# Designing a minibinder against a YbgC/FadM thioesterase

The target was a YbgC/FadM family acyl-CoA thioesterase from Sphingomonadales.

Target sequence: MTDPVPNDPDRPYAGRIVDNEHRFAVRVYYEDTDAGGVVYHARYLAFFERARSDMLALVGADHIATLATEGSAYVVSEAELKYRRPARLGEALLVVSTVERIRGAGVVVHQRVMRDDDVVVEGRVTVVFVGPDGRPRRQPEAWITAFKALSGGAEARR

Starting binder sequence: MSAEEILRRFGAEPFELVEVEEDVDEAGLEALAEFLAHLPPRRAEAVVAPGQRIKAELPGNTIFLYAEGDDLVAEVRNATGRARRRYRRR

Co-folded model of the target and the binder:
Amino acid sequence: MTDPVPNDPDRPYAGRIVDNEHRFAVRVYYEDTDAGGVVYHARYLAFFERARSDMLALVGADHIATLATEGSAYVVSEAELKYRRPARLGEALLVVSTVERIRGAGVVVHQRVMRDDDVVVEGRVTVVFVGPDGRPRRQPEAWITAFKALSGGAEARR
Amino acid sequence: MSAEEILRRFGAEPFELVEVEEDVDEAGLEALAEFLAHLPPRRAEAVVAPGQRIKAELPGNTIFLYAEGDDLVAEVRNATGRARRRYRRR
């Protein structure tokens, strides 16, 4: 596996790929939490989304340029989340993502929010590449190839 | 804002609440309202498309958010029962 690239403190944080897992750290801030300092359940969807966007950038899948030039983008078609433990204000979390299944227009991404060795939330998110008309489109072949490198890996616990 | 008010106003523009089924304890309604109130905006829009769905298994409650035709349906289930809200586009 390639060595991780150190983050520049004056640039937005970027995650890293270790073996076939994408890893993206998140700090819990006040905006993520209720009055008792517990992360709102729906906020984990945002943590997952940021991780997936970072993963696309790291593998060279320039989805932002594709949206601007072609109007094509990934949309979430399904998300199944299982909440195992709460997370609290100030905690450091790690979003671990792998590609579970690749189809012509879609990808199933397995994602976990980890606190140390504990799973906080586990999810399976199905995303579909769609054109400006909202209809599914085949993902660029280079992107499918890149996702295969993330799909042969261990389950979140392996 | 109360759970009832949050649930009544969810998805306002372009949605309006058109049906209510409510056979769940207050904790269930609060869980559903809290979930909907803190959805990232893009997540809510993504769920509205036909065939899209979210299932969130929380401690003690399971939340479903899905489309039926042009409607968005939000549902919570727990040991005491279930509640559903149907929001129609426009």
């Amino acid at each position: 596996m390639t060595d991780p690239v150190p983050n520049d403190p004056d640039r937005p944080y970027a995650g890293r790929i270790v073996d076939n897992e994408h890893r993206f750290a998140v700090r819990v801030y006040y905006e993520d939490t209720d009055a008792g300092g517990v992360v709102y359940h729906a906020r984990y969807l945002a943590f997952f989304e940021r991780a997936r966007s970072d993963m696309l950038a790291l593998v060279g899948a320039d989805h932002i340029a594709t949206l601007a030039t072609e109007g094509s983008a990934y949309v979430v078609s399904e998300a199944e989340l299982k909440y195992r433990r709460p997370a609290r204000l100030g905690e450091a979390l790690l979003v671990v993502s792998t590609v579970e299944r690749i189809r012509g227009a879609g990808v199933v991404v397995h994602q976990r929010v980890m606190r140390d060795d504990d799973v906080v939330v586990e999810g399976r998110v199905t995303v579909v590449f769609v054109g400006p008309d909202g209809r599914p489109r085949r993902q660029p072949e280079a992107w499918i190839t890149a996702f295969k490198a993330l799909s042969g890996g261990a389950e979140a616990r392996r | 804002m109360s759970a009832e008010e949050i649930l009544r106003r969810f998805g306002a523009e372009p949605f309006e609440l058109v049906e209510v089924e409510e056979d769940v304890d207050e904790a269930g309604l609060e869980a559903l309202a809290e979930f909907l109130a803190h959805l990232p905006p893009r997540r809510a829009e993504a769920v509205v498309a036909p065939g899209q769905r979210i299932k969130a298994e929380l401690p003690g409650n399971t939340i479903f958010l899905y489309a039926e035709g042009d409607d968005l349906v939000a549902e919570v289930r727990n040991a005491t029962g279930r509640a559903r809200r149907r929001y129609r586009r426009r």

Every structure and every change in binding described here was computed, not measured.

## The binder's second helix and pairing strand

Design 1 made the replacements Glu34Ala, Ala56Asn and Glu57Ser in the starting binder, the first template. Glu34 had rested against target Tyr40, and Ala56 against target Tyr83. Glu57 had touched target Lys82 while its backbone paired with target Leu81 and Tyr83. The predicted verdict was a large loss, and the template was kept. No reliable bound arrangement emerged, so contacts could not explain the result.

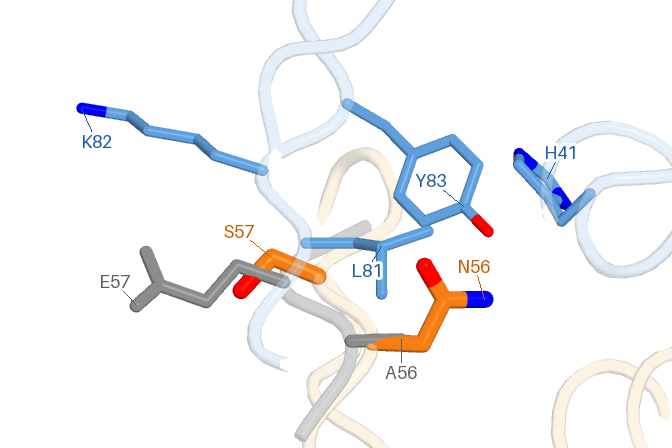
Glu57Ser and Ala56Asn are laid onto the template's pose beside target His41, Leu81, Lys82 and Tyr83, with old side chains gray, new ones orange and target residues blue. The close-ups each come from a single predicted structure, whose polar contacts are dashed; the text counts only contacts that most of the models share.

Design 2 introduced Glu34Arg, His38Lys and Glu57Arg. Glu34 and His38 had both lain against target Tyr40, and Glu57 against target Lys82. For this set, the computed binding verdict was unfavorable. Arg34 formed a salt bridge with target Asp34, Arg57 formed one with target Glu80, and Lys38 met target Tyr40 and Arg43. However, binder Pro40 left target Leu45 and Ala46. Exposed ion pairs compete with water, and these may not have repaid the lost packing.

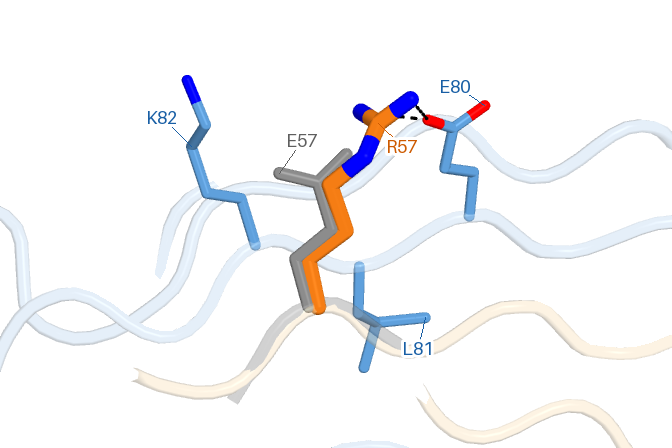
Glu57Arg is shown with target Glu80, Leu81 and Lys82.

Design 3 combined His38Phe, Glu57Trp and Leu58Phe. His38 had contacted target Tyr40, Glu57 target Lys82, and Leu58 target His41 and Tyr83. The replacements were predicted to render the binder far less potent than the template. The complex could not be modelled with confidence, so crowding by the larger side chains remained a conjecture.

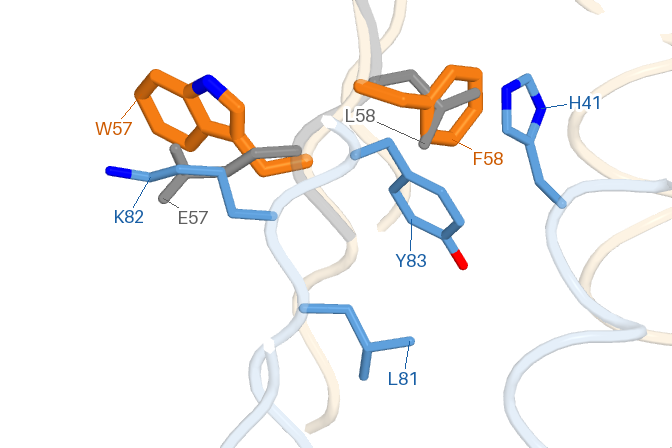
Glu57Trp and Leu58Phe appear beside target His41, Leu81, Lys82 and Tyr83.

Design 4 carried Phe35Val, Arg53Tyr and Ile54Leu. Phe35 had covered target His41 and Ala42, while Ile54 had only grazed target Leu45 and Ala79. Arg53 had formed a salt bridge with target Glu78 and backbone hydrogen bonds with target Ser77 and Ala79. The computed verdict was a heavy loss. No dependable pose was found, though removing both an aromatic contact and a charge pair could plausibly have weakened the interface.

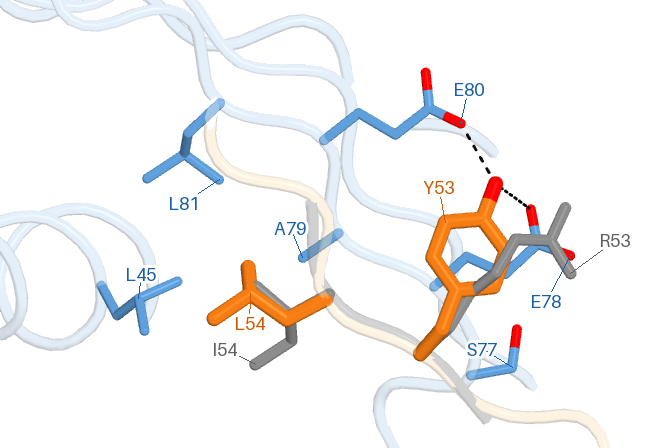
Arg53Tyr and Ile54Leu are drawn with target Leu45 and the strand from Ser77 to Leu81.

## The binder's third helix and the periphery

Design 5 brought together Glu30Arg, Arg43Tyr and Gly51Lys. Glu30 had made no lasting target contact, and Gly51 had only brushed target Ser77. Binder Arg43 had formed a salt bridge with target Glu49, but close to the positive charge of target Arg52. Here the predicted binding verdict was favorable, and this design became the template.

Tyr43 packed against target Leu45, Glu49 and Val76, and hydrogen-bonded to target Arg52 and the backbone of Leu45. Arg30 and Lys51 added no contacts. The likeliest explanation was that tyrosine relieved a charge repulsion while supplying a broad ring and a hydroxyl group, although this replacement was never tested alone.

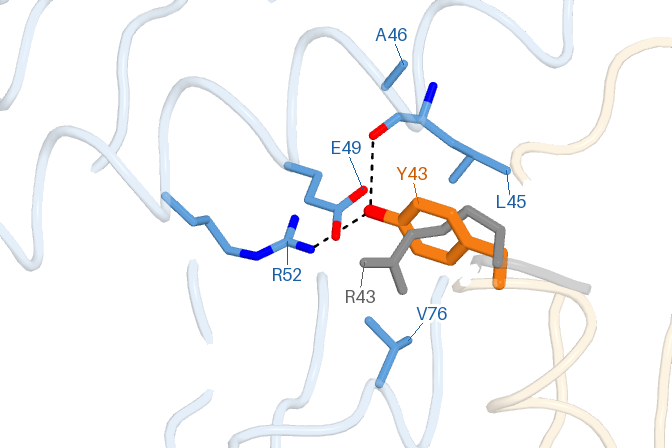
Arg43Tyr is shown among target Leu45, Ala46, Glu49, Arg52 and Val76.

Design 6 added Val24Ile, Glu34Ser and Pro50His. Neither Val24 nor Pro50 had engaged the target consistently, whereas Glu34 had touched target Tyr40 near the like charge of target Asp34. The replacements were predicted to make the binder more potent, and all three were carried forward.

Ser34 made no stable contact, and His50 reached target Val75. Binder His38 gained a hydrogen bond to target Tyr40, and binder Leu39 settled against target Ala42. Binder Tyr43 exchanged its hydrogen bond to target Arg52 for one to Glu49, while binder Pro40 left target Leu45 and Ala46. Reduced repulsion and the new packing may both have helped.

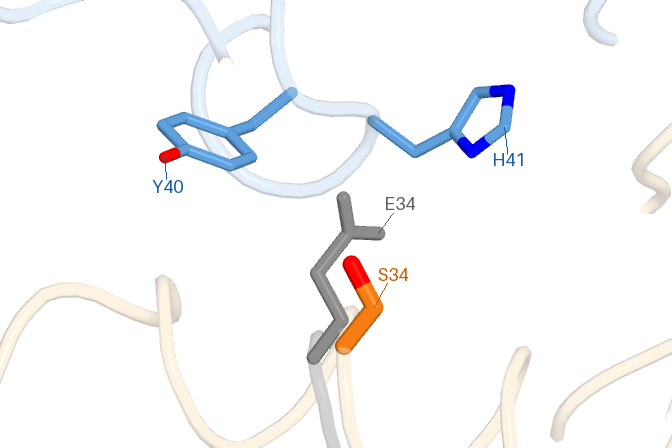
Glu34Ser appears with target Tyr40 and His41.

Design 7 made Pro14His, in a loop, and Glu22Asp, in the first strand. Neither original residue had a steady partner on the target. The predicted verdict was a gain, and the design became the template. The contacts were unchanged and offered no explanation.

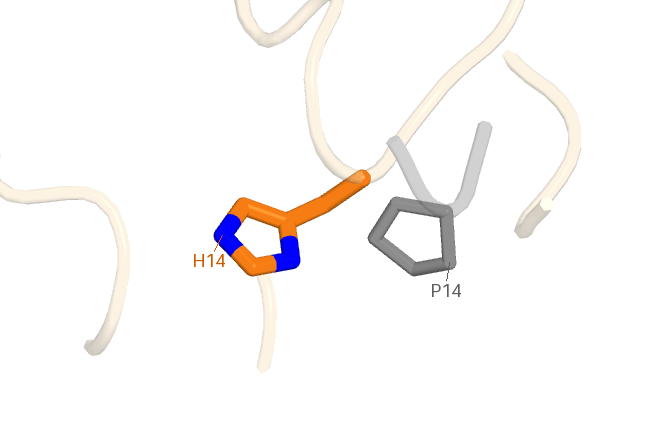
Pro14His is shown with no target residue near enough to be drawn.

## The paired strands and the helical patch

Design 8 introduced Arg53Gln, Lys55Leu and Leu58Met along the binder's second strand. Arg53 and Lys55 had formed salt bridges with target Glu78 and Glu80, respectively, and Leu58 had lain against target His41 and Tyr83. Taken together, the replacements drew an unfavorable verdict on predicted binding, and the template stayed.

Backbone pairing survived and Met58 kept leucine's partners, but both salt bridges disappeared. Alternate side chains on a strand point the same way, so the two target glutamates present one acidic face. Removing the positive charges opposite that face probably contributed to the loss.

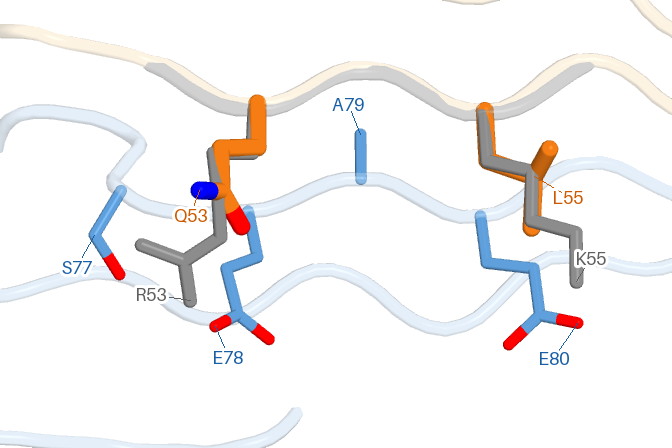
Lys55Leu and Arg53Gln are drawn with target Ser77, Glu78, Ala79 and Glu80.

Design 9 combined Phe35Gln, His50Phe and Glu57Tyr. Phe35 had contacted target His41 and Ala42, and His50 target Val75. Glu57 had touched target Lys82, close to the like charge of target Glu80. The binder was predicted to become much less potent.

Gln35 and Phe50 retained the old partners, and Tyr57 hydrogen-bonded to target Glu80, but binder Lys55 stopped packing against that glutamate. Polar glutamine may have been a poor substitute for a phenyl ring, even while touching the same residues.

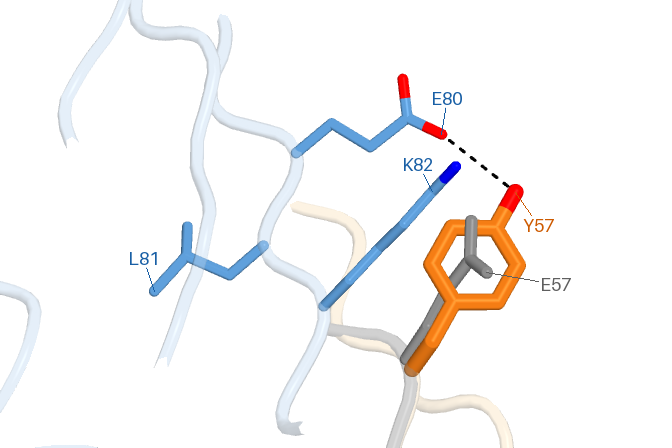
Glu57Tyr is shown beside target Glu80, Leu81 and Lys82.

Design 10 carried Tyr43Leu, Arg53Val and Glu57Asp. Tyr43 had spanned target Leu45, Ala46 and Glu49, hydrogen-bonding to the last. Arg53 had paired with target Glu78, and Glu57 had rested on target Lys82. The computed verdict was a loss. Leu43 reached only target Leu45, Val53 kept only its backbone bonds, and Asp57 reproduced glutamate's contacts. This pointed toward positions 43 and 53 without separating them.

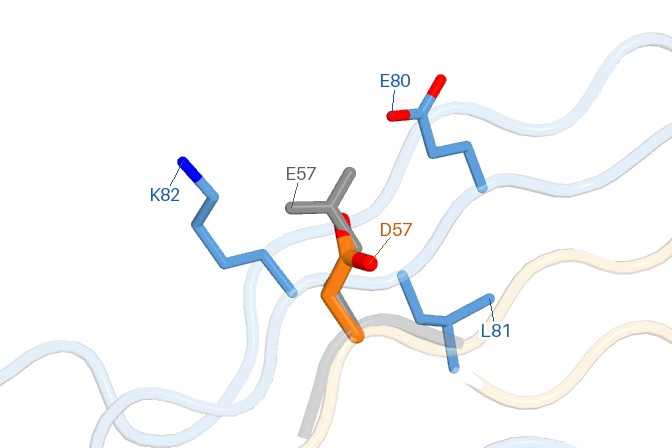
Glu57Asp appears alongside target Glu80, Leu81 and Lys82.

Design 11 made Phe35Met, Arg53Asn and Glu57Gln. On the target, Phe35 had met His41 and Ala42, Arg53 had met Glu78, and Glu57 had met Lys82. For this combination, the modelled binding verdict was unfavorable.

Met35 held the same partners, but Asn53 lost target Glu78 and binder Leu39 lost target Ala42. Gln57 removed the like charge near target Glu80, yet any benefit was apparently outweighed.

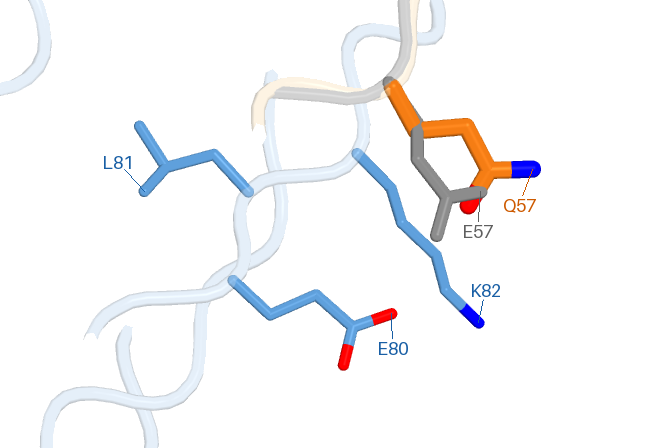
Glu57Gln is drawn with target Glu80, Leu81 and Lys82.

Design 12 paired Gln52Ser with Arg53Tyr. Gln52 had leaned on target Val76 and hydrogen-bonded to its backbone, while Arg53 had bridged to target Glu78. The two replacements were predicted to leave the binder less potent than the template.

Ser52 preserved the hydrogen bond, and Tyr53 still lay against target Glu78, though without a complementary charge. Binder Phe35 and Pro40 gained contacts on the target helix, but binder His38 and Tyr43 lost their hydrogen bonds and Leu39 lost its packing. The added contacts seemingly did not make up for those removed.

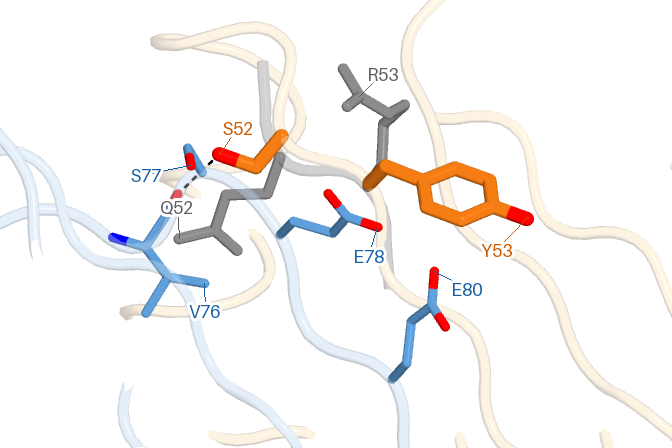
Arg53Tyr and Gln52Ser are shown with target Val76, Ser77, Glu78 and Glu80.

Design 13 introduced Tyr43Arg, Gln52His and Glu57Phe. Tyr43 had covered target Leu45, Ala46 and Glu49, Gln52 had held target Val76, and Glu57 had touched target Lys82. The predicted verdict was a large loss.

His52 kept glutamine's contacts, and Phe57 lay across target Glu80 and Lys82. Binder Arg43 regained its salt bridge with target Glu49, but again approached target Arg52 and lacked tyrosine's packing. Binder Leu39 also left target Ala42. Together with design 5, this suggested that a neutral aromatic residue suited this patch of mixed charge better than a positive one.

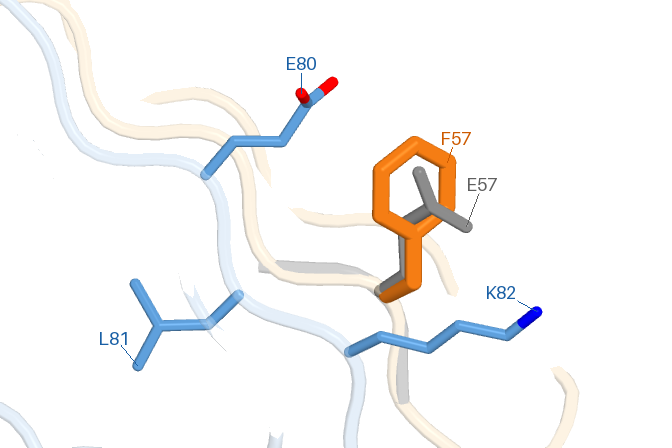
Glu57Phe appears beside target Glu80, Leu81 and Lys82.

## Around target His41 and Tyr83

Design 14 combined Phe35Lys, Lys55Arg and Leu58Val. Phe35 and Leu58 had shared target His41 and also touched target Ala42 and Tyr83, respectively. Lys55 had paired with target Glu80. For these replacements, the predicted binding verdict was strongly unfavorable. There was no trustworthy complex to inspect, but introducing a charge and shortening a side chain in the same nonpolar cluster may have disrupted it.

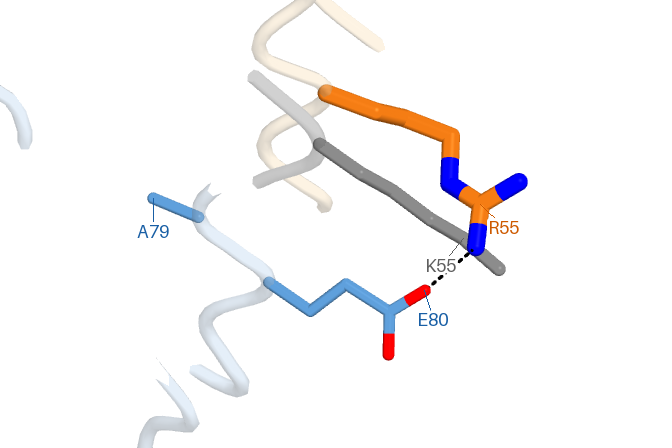
Lys55Arg is drawn with target Ala79 and Glu80.

Design 15 carried Phe35Tyr, His50Phe and Pro59Val. Phe35 had rested on target His41 and Ala42, and His50 on target Val75, while Pro59 had scarcely reached target Tyr83. The changes were predicted to render the binder far less potent.

Tyr35 added a contact with target Tyr83, Phe50 stayed on target Val75, and Val59 had no lasting partner. Binder Arg53 lost its salt bridge to target Glu78. A poorly accommodated hydroxyl or a loop loosened by removing proline could have been responsible, but the contacts did not settle the cause.

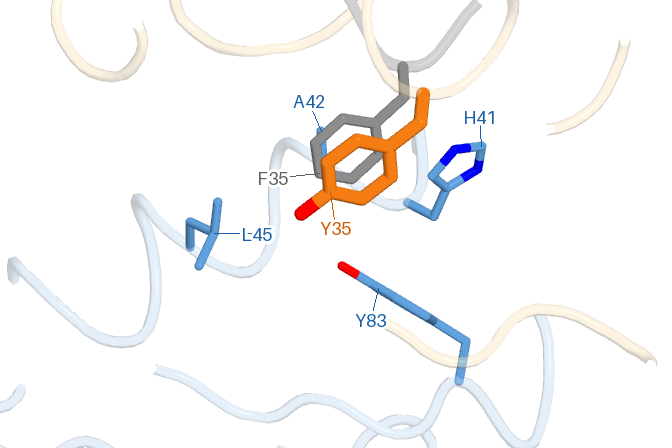
Phe35Tyr is shown among target His41, Ala42, Leu45 and Tyr83.

Design 16 made Lys51Gly, Lys55Arg and Ala56Glu. Lys51 had skimmed target Ser77, Lys55 had bridged to target Glu80, and Ala56 had sat against target Tyr83. The computed verdict was a large loss, and the template was kept.

Gly51 remained marginal, and Arg55 touched target Glu80 without forming the salt bridge. Glu56 contacted target Leu81 and Tyr83 and hydrogen-bonded to the tyrosine. Drawing a carboxylate out of water into a site previously filled by a methyl group may have cost more than that bond returned.

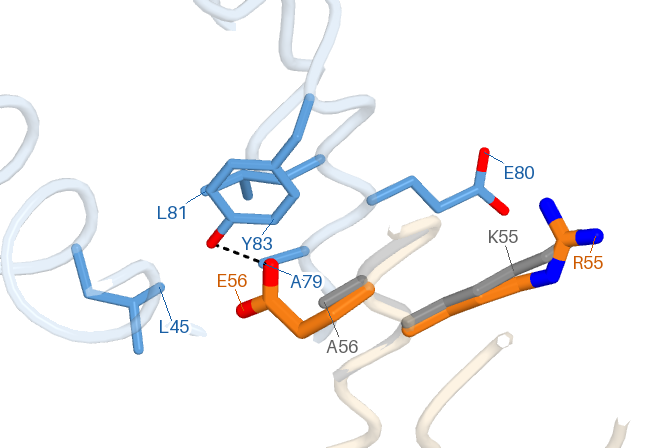
Lys55Arg and Ala56Glu appear with target Leu45, Ala79, Glu80, Leu81 and Tyr83.

## The whole interface

Design 7 was the best overall, with a confidently modelled interface and far better predicted binding than the starting binder. It carried Pro14His, Glu22Asp, Val24Ile, Glu30Arg, Glu34Ser, Arg43Tyr, Pro50His and Gly51Lys.

Final binder sequence: MSAEEILRRFGAEHFELVEVEDDIDEAGLRALASFLAHLPPRYAEAVVAHKQRIKAELPGNTIFLYAEGDDLVAEVRNATGRARRRYRRR

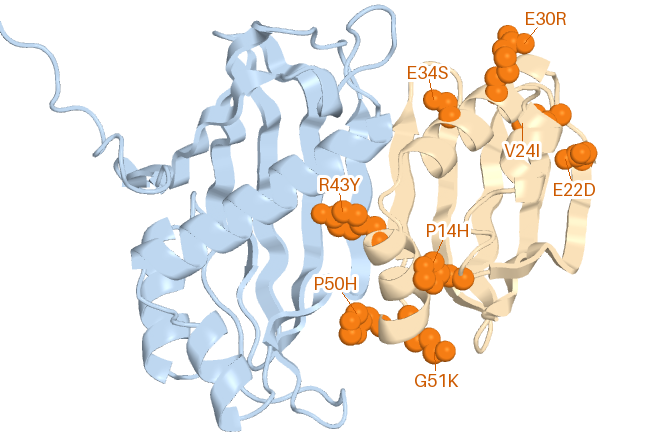
The final complex is shown with the target pale blue, the binder pale orange and the side chains that differ from the start as orange spheres.

The predictions favored a binder strand whose backbone at positions 53, 55 and 57 paired with the target from Ser77 to Tyr83, with binder Arg53 and Lys55 facing target Glu78 and Glu80. Nearby, binder His50 packed against target Val75, Gln52 hydrogen-bonded to the backbone of target Val76, and Ile54 met target Ala79. Around target His41, Ala42 and Tyr83, the preferred binder residues were nonpolar: Phe35, Leu39, a small Ala56 and Leu58. Rings able to hydrogen-bond completed the interface, with binder His38 on target Tyr40 and binder Tyr43 across target Leu45, Ala46 and Glu49. A small, neutral Ser34 avoided the like charge of target Asp34.

The predictions disfavored designs that replaced binder Phe35, removed the positive charges at 53 and 55, returned arginine to 43, or put a larger polar residue at 56. No design that replaced binder Glu57 improved on its template, despite the nearby target Glu80. Because replacements always came in groups, each of these preferences remained an inference about predicted binding.